Engineer: The binder covers a stretch of strands, an adjoining loop and one face of a helix on a UTRA domain-containing protein from Rhodobacterales.

The target sequence is MRILSATVERAHYARDFGQVEAQVALLVKDSSRPVPYIRRIFTVEPARGDEPLRQRLTESATALYLARFATPPEVQFKHAA

The starting 75-residue minibinder is SEKELLRAYRRILERRKREWRKVAKRLGVSKEKTEKIINYVASSGGRLARENEDSAELYDQFLAKQFKRAIRQIQ

Backbone model:
Amino acid sequence: MRILSATVERAHYARDFGQVEAQVALLVKDSSRPVPYIRRIFTVEPARGDEPLRQRLTESATALYLARFATPPEVQFKHAA
Amino acid sequence: SEKELLRAYRRILERRKREWRKVAKRLGVSKEKTEKIINYVASSGGRLARENEDSAELYDQFLAKQFKRAIRQIQ
């Protein structure tokens, strides 16, 4: 699976909590389909950080998307740690 | 089913709210600020659950992360 692009489509600043809430469009290429497709992922990152906000939002959204495939449901019951 | 997943989200959120009130009290955060934090985290978590279609485990992890971030910013 490859993430071909990541675009921040909507961003909202939660002023009281110093966070930006965003929807990120991921262009995904994998074996499930012959053509790339869009997955939209909601994510939240601090407004300030060591890396540019757009980069942190797209990396965070990518990590959330990939987490769906890292842990099968039955393995989750055995992770007790 | 979708109804069972939504019930699981609600159960997780209510458990987290109880824990967060205890944590905030120990940290000396006022009841007013505590409820503001809880409302914010619940709102963003609800959006995540609907938009990302994440498992109950990922939802719970997100709530915990967001509470830690929010309480740091308010203090």

How do they meet?

Analyst: Binder helices 2 and 3 lie across the target's F17, F42 and V44, with polar contacts to its D16, Q19, E21, E45 and R68. Every structure and outcome here comes from a model's prediction rather than an experiment.

Engineer: Call the best design so far the incumbent. Which way does affinity move with the binder replacement Q66Y?

Analyst: Sharply downward, in the prediction. Q66, on helix 3, hydrogen-bonds to target Q19 and rests against target V44. With tyrosine, the binder cannot be placed reliably, so perhaps the ring is too bulky for this site.

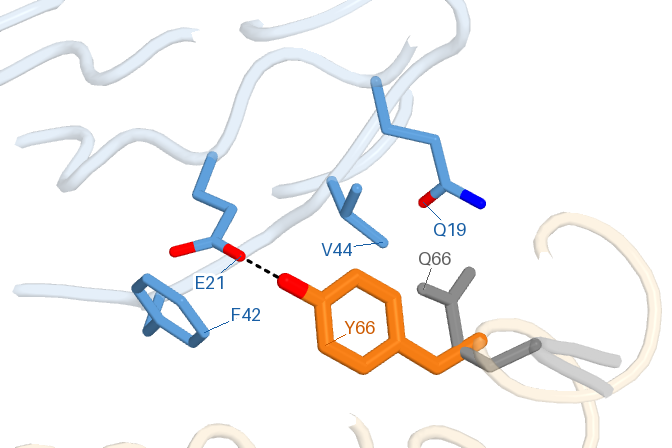
Q66Y beside target Q19, E21, F42 and V44, with the old side chain gray, the new one orange and target residues blue. Throughout, dashed lines are the polar contacts of just the one model drawn; the text follows the consensus of the predictions, so the two can differ.

Engineer: True or false: D54E+S55L weakens binding.

Analyst: True, predicted binding is far weaker. In the binder's loop, D54 forms a salt bridge with target R68, while S55 has no lasting contact. The variant has no dependable pose, and neither replacement can be singled out.

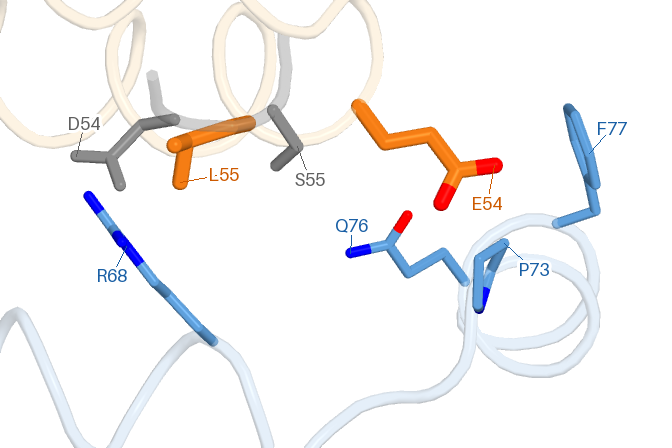
D54E+S55L laid onto the earlier pose, near target R68, P73, Q76 and F77.

Engineer: Does S44I lose or gain affinity?

Analyst: It gains a great deal of predicted affinity and becomes the incumbent. The serine, on helix 2, only grazes target E21 and F42, whereas isoleucine packs against target V44. Binder Y40 and R69 also gain hydrogen bonds to target Q19, and binder F62 reaches target L64. The larger side chain probably fills a gap and settles its neighbors.

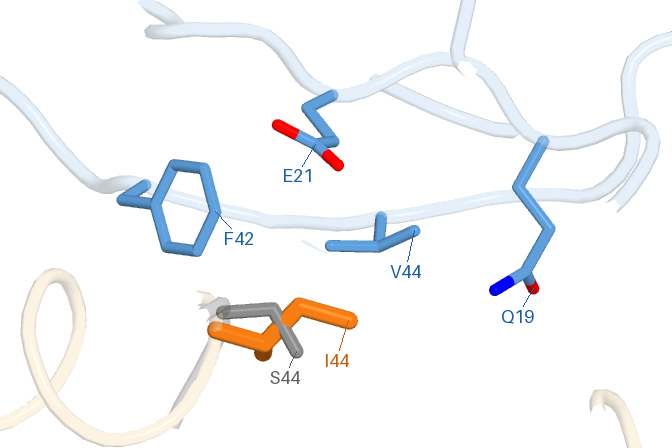
S44I among target Q19, E21, F42 and V44.

Engineer: For K36E+I44L+E53F+Q66F, give the direction of any change in binding.

Analyst: Steeply downward, as modelled. L44 and F53 find additional packing, but position 36 loses its salt bridge to target D16, and position 66 its hydrogen bond to target Q19. Binder E51 and R69 also lose polar links to target Q23 and E45. Added nonpolar contact apparently fails to compensate, though no replacement is isolated.

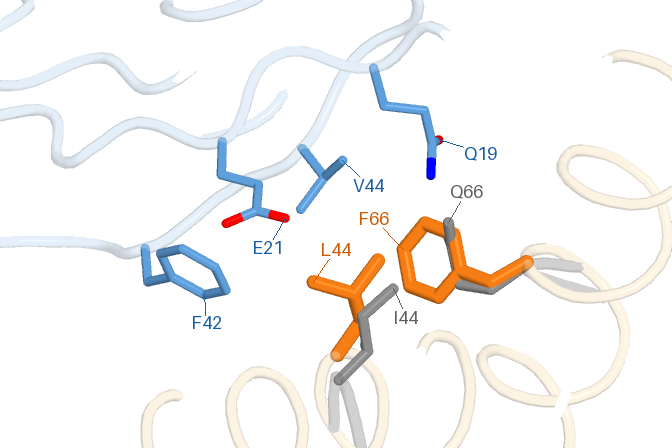
I44L+Q66F near target Q19, E21, F42 and V44, with the old binder laid onto the new pose.

Engineer: Where does affinity go with L48M+N52D?

Analyst: Far down, by prediction. M48 keeps target F42 and adds target L64. D52 gains a salt bridge to target R68 but gives up asparagine's packing on F42 and hydrogen bond to its backbone. Aspartate lacks the amide donor, which may be the costly part of this pair.

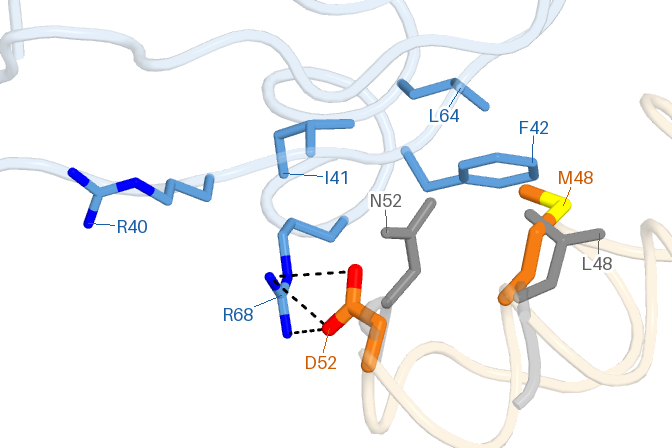
L48M+N52D beside target I41, F42, L64 and R68.

Engineer: True or false: E51R makes a weaker binder.

Analyst: True, it is predicted to be much weaker. Like glutamate, the arginine on helix 2 contacts target F42 and hydrogen-bonds to target Q23, but it brings positive charge near target R10. Repulsion is a likely cause, and binder R69 also loses its bond to target Q19.

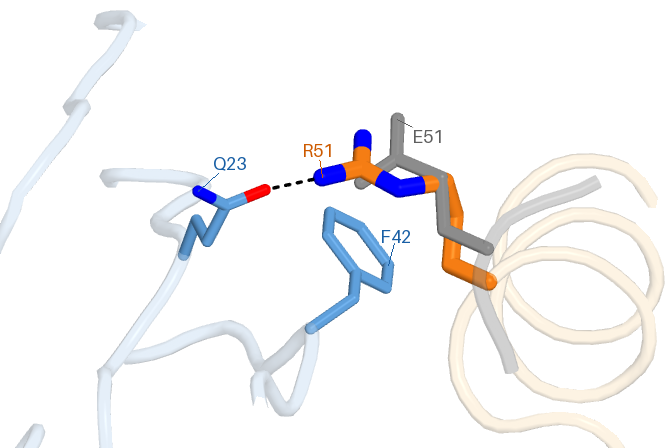
E51R next to target Q23 and F42.

Engineer: Tell me whether A70M loses or gains against the incumbent.

Analyst: Neither; computed affinity is about level, so alanine stays. Methionine, on helix 3, keeps target F17 and adds target Q19. Packing grows elsewhere too, but binder K36 loses its salt bridge and Y40 its hydrogen bond to target Q19, so the changes may cancel.

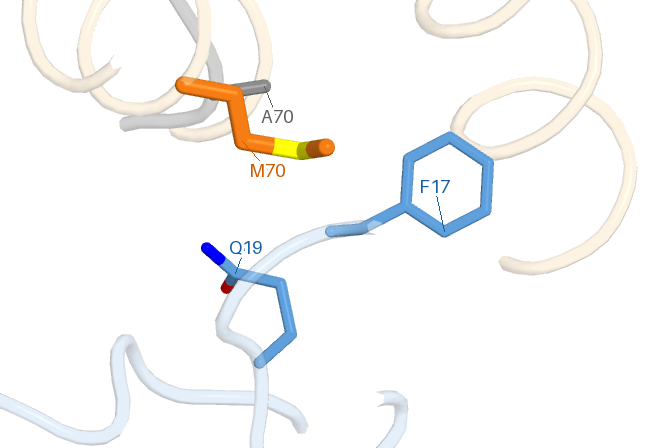
A70M by target F17 and Q19, with the old binder laid onto the new pose.

Engineer: Indicate how binding changes, if at all, with N52V+F62R.

Analyst: Predicted binding deteriorates. Valine cannot make asparagine's hydrogen bond to the backbone of target F42, and arginine loses phenylalanine's packing against target V44 and L64, a nonpolar patch ill suited to charge. The binder shifts position, and either loss could be responsible.

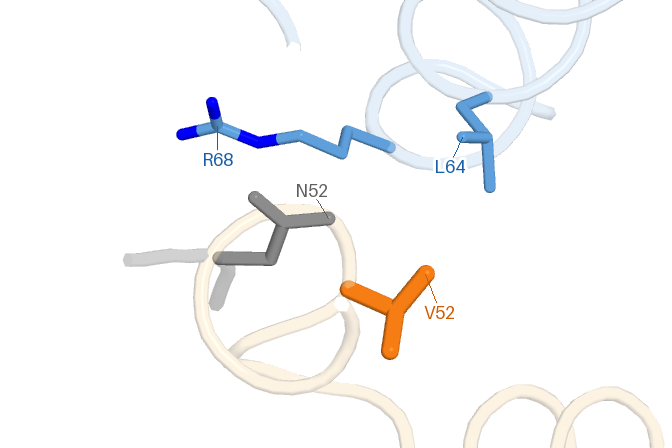
N52V near target L64 and R68, with the old binder laid onto the new pose.

Engineer: Which direction does affinity take with K36L+R47H+N52G+R69E?

Analyst: Downward, by a large predicted margin. The original residues supply salt bridges to target D16 and E45, packing on target F42, and hydrogen bonds to the target's backbone. No trustworthy pose emerges for the variant, so its contacts cannot show which replacement matters.

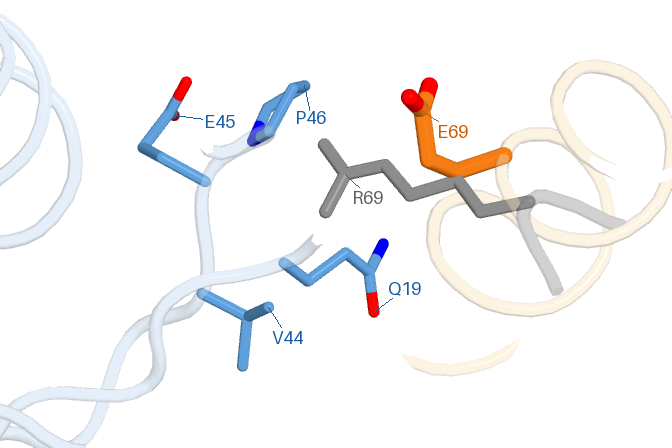
R69E with target Q19, V44, E45 and P46.

Engineer: True or false: I44Q weakens binding.

Analyst: False; modelled binding hardly shifts, and isoleucine is kept. Glutamine still lies against target V44 and adds a hydrogen bond to target Q19, while binder K36 and F62 lose contacts. Reaching V44 may matter more than being strictly nonpolar.

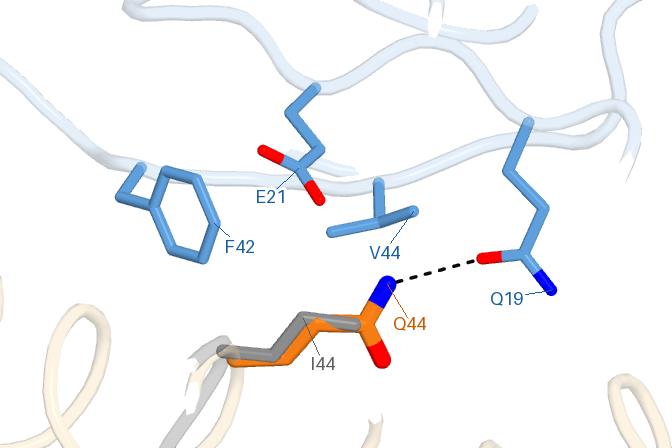
I44Q amid target Q19, E21, F42 and V44.

Engineer: Is L48A+R69E a loss or a gain?

Analyst: A predicted gain, making it the incumbent. A48 still touches target F42. E69 keeps target P46 but gives up arginine's salt bridge to target E45 and hydrogen bonds to target Q19 and V44. The pose moves, and binder Y40 and I44 now pack against target E21, while binder K36 leaves target D16. The new seating may outweigh the lost bonds, but the credit belongs to the pair.

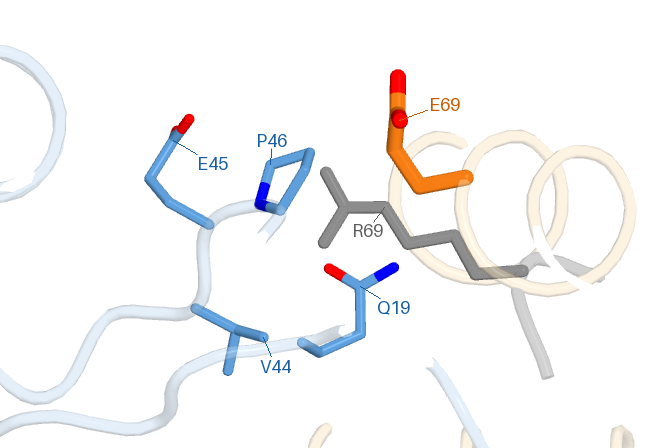
R69E alongside target Q19, V44, E45 and P46.

Engineer: For K33R+R47K+E53S+L58E, state the direction of any change.

Analyst: Downward: expected binding is far poorer. Position 33 makes no stable contact either way, and K47 retains target F42. However, S53 loses a salt bridge to target R68, and E58 abandons leucine's packing on target A67 and R68. A loosened grip on the target's helix is a plausible cause.

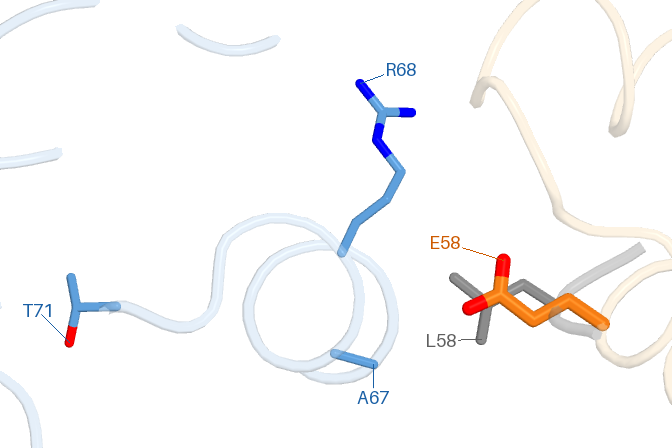
L58E opposite target A67, R68 and T71.

Engineer: How does affinity move with F62W+Q66V?

Analyst: It falls heavily in the prediction. Tryptophan extends the contact from target L64 to target F42 and V44, but valine loses glutamine's contact with V44, and binder E69 ends up near the like-charged target E45. The bigger ring may disturb the fit, or valine may be too short.

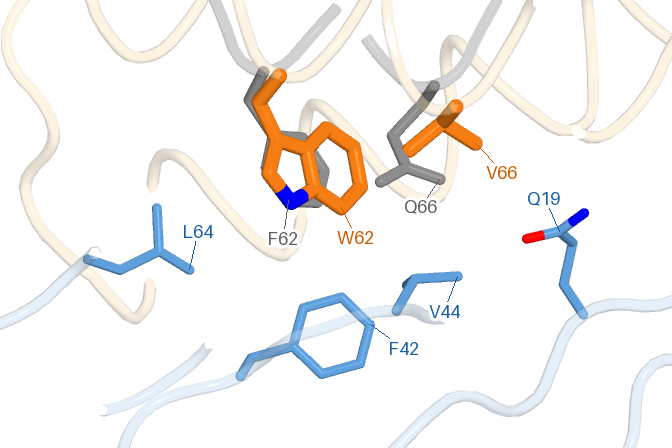
F62W+Q66V with target Q19, F42, V44 and L64.

Engineer: True or false: F62V+E69L binds more weakly.

Analyst: True, as computed. L69 meets target P46 just as glutamate does, while V62 only skims target L64. That points toward the missing ring, although the two replacements are not separated.

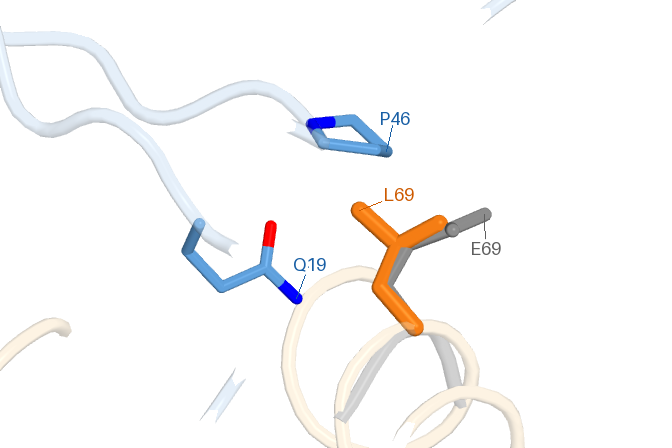
E69L near target Q19 and P46.

Engineer: Does K36D+F62Y gain or lose affinity?

Analyst: It loses predicted affinity. Position 36 merely brushes target F17 before and after, and tyrosine keeps target L64, though binder Q66 comes off target V44. Burying a hydroxyl could be costly, but the contacts offer no clear explanation.

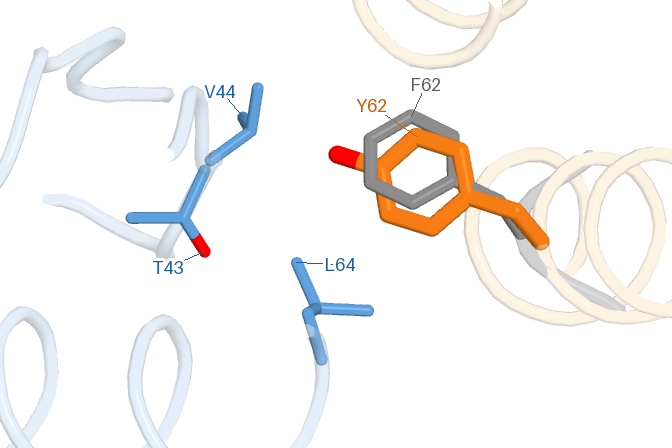
F62Y beside target T43, V44 and L64.

Engineer: For S43R, indicate any change in binding.

Analyst: Essentially none is predicted, so the incumbent stands. Serine, on helix 2, has no steady partner, and arginine scarcely reaches target E21, forming no salt bridge despite the opposite charges.

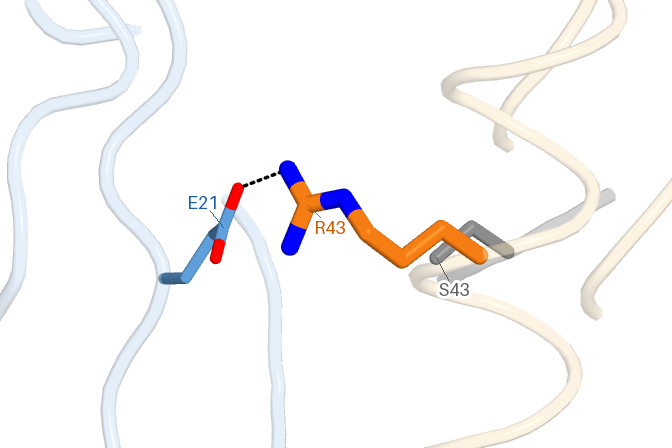
S43R and target E21.

Engineer: Which way does K33R+K36E+S43R+D54L move affinity?

Analyst: Upward in the prediction, and all four carry forward. Unlike lysine, R33 hydrogen-bonds to the backbone of target D16 and lies against target F17, which binder I37 now also contacts. E36, R43 and L54 touch the target only lightly. Binder Q66 regains its bond to target Q19, F62 moves from target L64 to V44, and binder E53 loses its bridge to target R68. Better coverage of F17 may help, but no single replacement earns the credit.

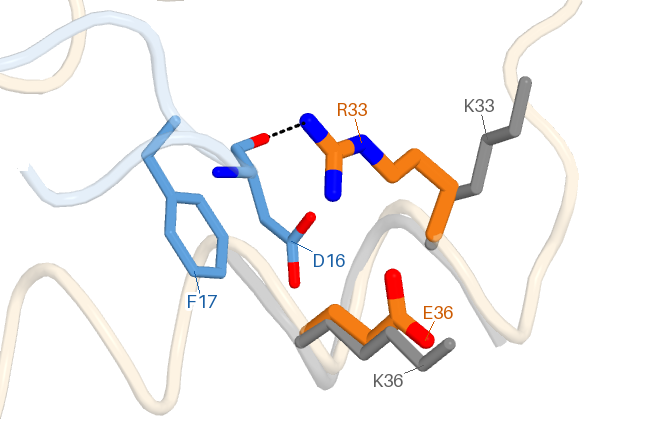
K33R+K36E next to target D16 and F17.

Engineer: True or false: R47K+L58G weakens binding.

Analyst: True, modelled binding is weaker. Lysine preserves the contact with target F42, but glycine has no side chain to cover target A67 and R68, and may destabilize helix 3. The binder's loop gains polar contacts there, while its R33 and I37 lose their packing on target F17.

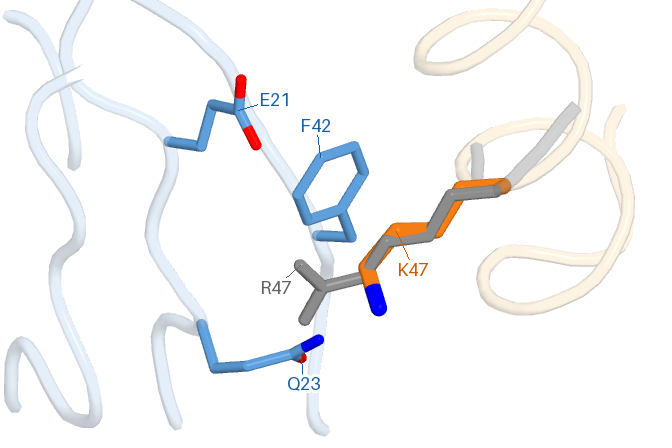
R47K by target E21, Q23 and F42.

Engineer: Does R33K+R72A lose or gain against the incumbent?

Analyst: Neither, by prediction, so it is not adopted. K33 loses arginine's hold on target D16 and F17, and A72 drops glancing contacts with target P46 and R48. Binder Q66 trades its bond to target Q19 for packing on target V44. This suggests that R33's contacts are dispensable.

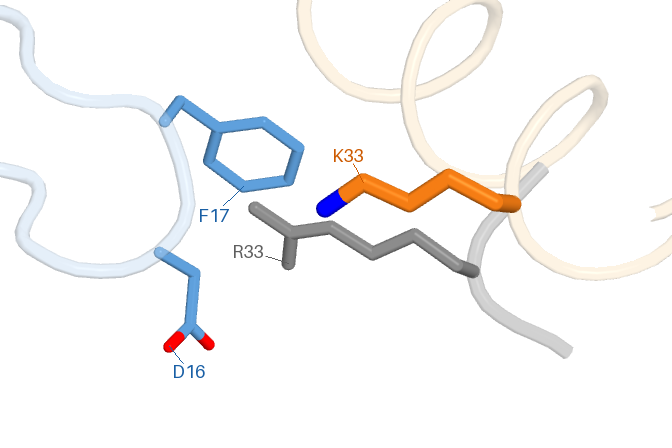
R33K near target D16 and F17.

Engineer: Which design comes out best overall?

Analyst: The one carrying K33R+K36E+S43R+S44I+L48A+D54L+R69E, predicted to bind far better than the start, with a confidently modelled interface.

Its sequence is SEKELLRAYRRILERRKREWRKVAKRLGVSKERTEEIINYVARIGGRAARENELSAELYDQFLAKQFKEAIRQIQ

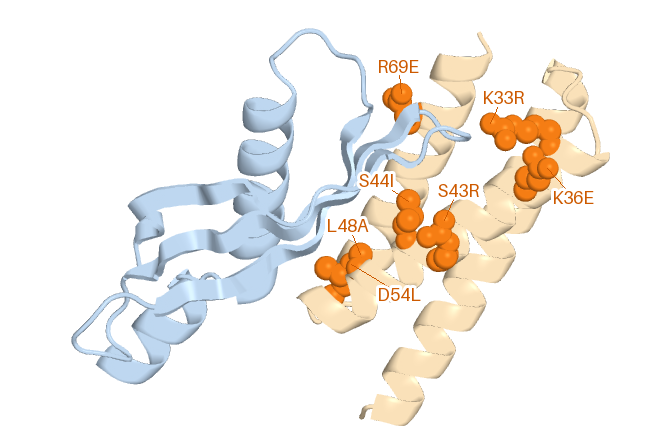
The whole final complex, with the target pale blue, the binder pale orange and side chains that differ from the start as orange spheres.

Engineer: What does this target want from a binder?

Analyst: The predictions favor a side chain at binder position 44 that reaches target V44, either isoleucine or glutamine. Around it, binder I37 and Y40 cover target F17, while R47, A48, E51 and N52 surround target F42. Glutamate is favored over arginine at 51, near target R10, and glutamine over tyrosine at 66.

Combined replacements suggest, less directly, keeping asparagine at 52 for its bond to the target's backbone, leucine at 58 against the target's helix, and phenylalanine at 62. Alanine at 48 and glutamate at 69 are favored together, while 33, 43 and 70 tolerate some change.

The predictions argue against positive charge at 51, aromatic rings at 66, and probably charge or glycine at 58. Additional contacts alone do not ensure better predicted binding, so each replacement needs judging by what happens across the whole interface.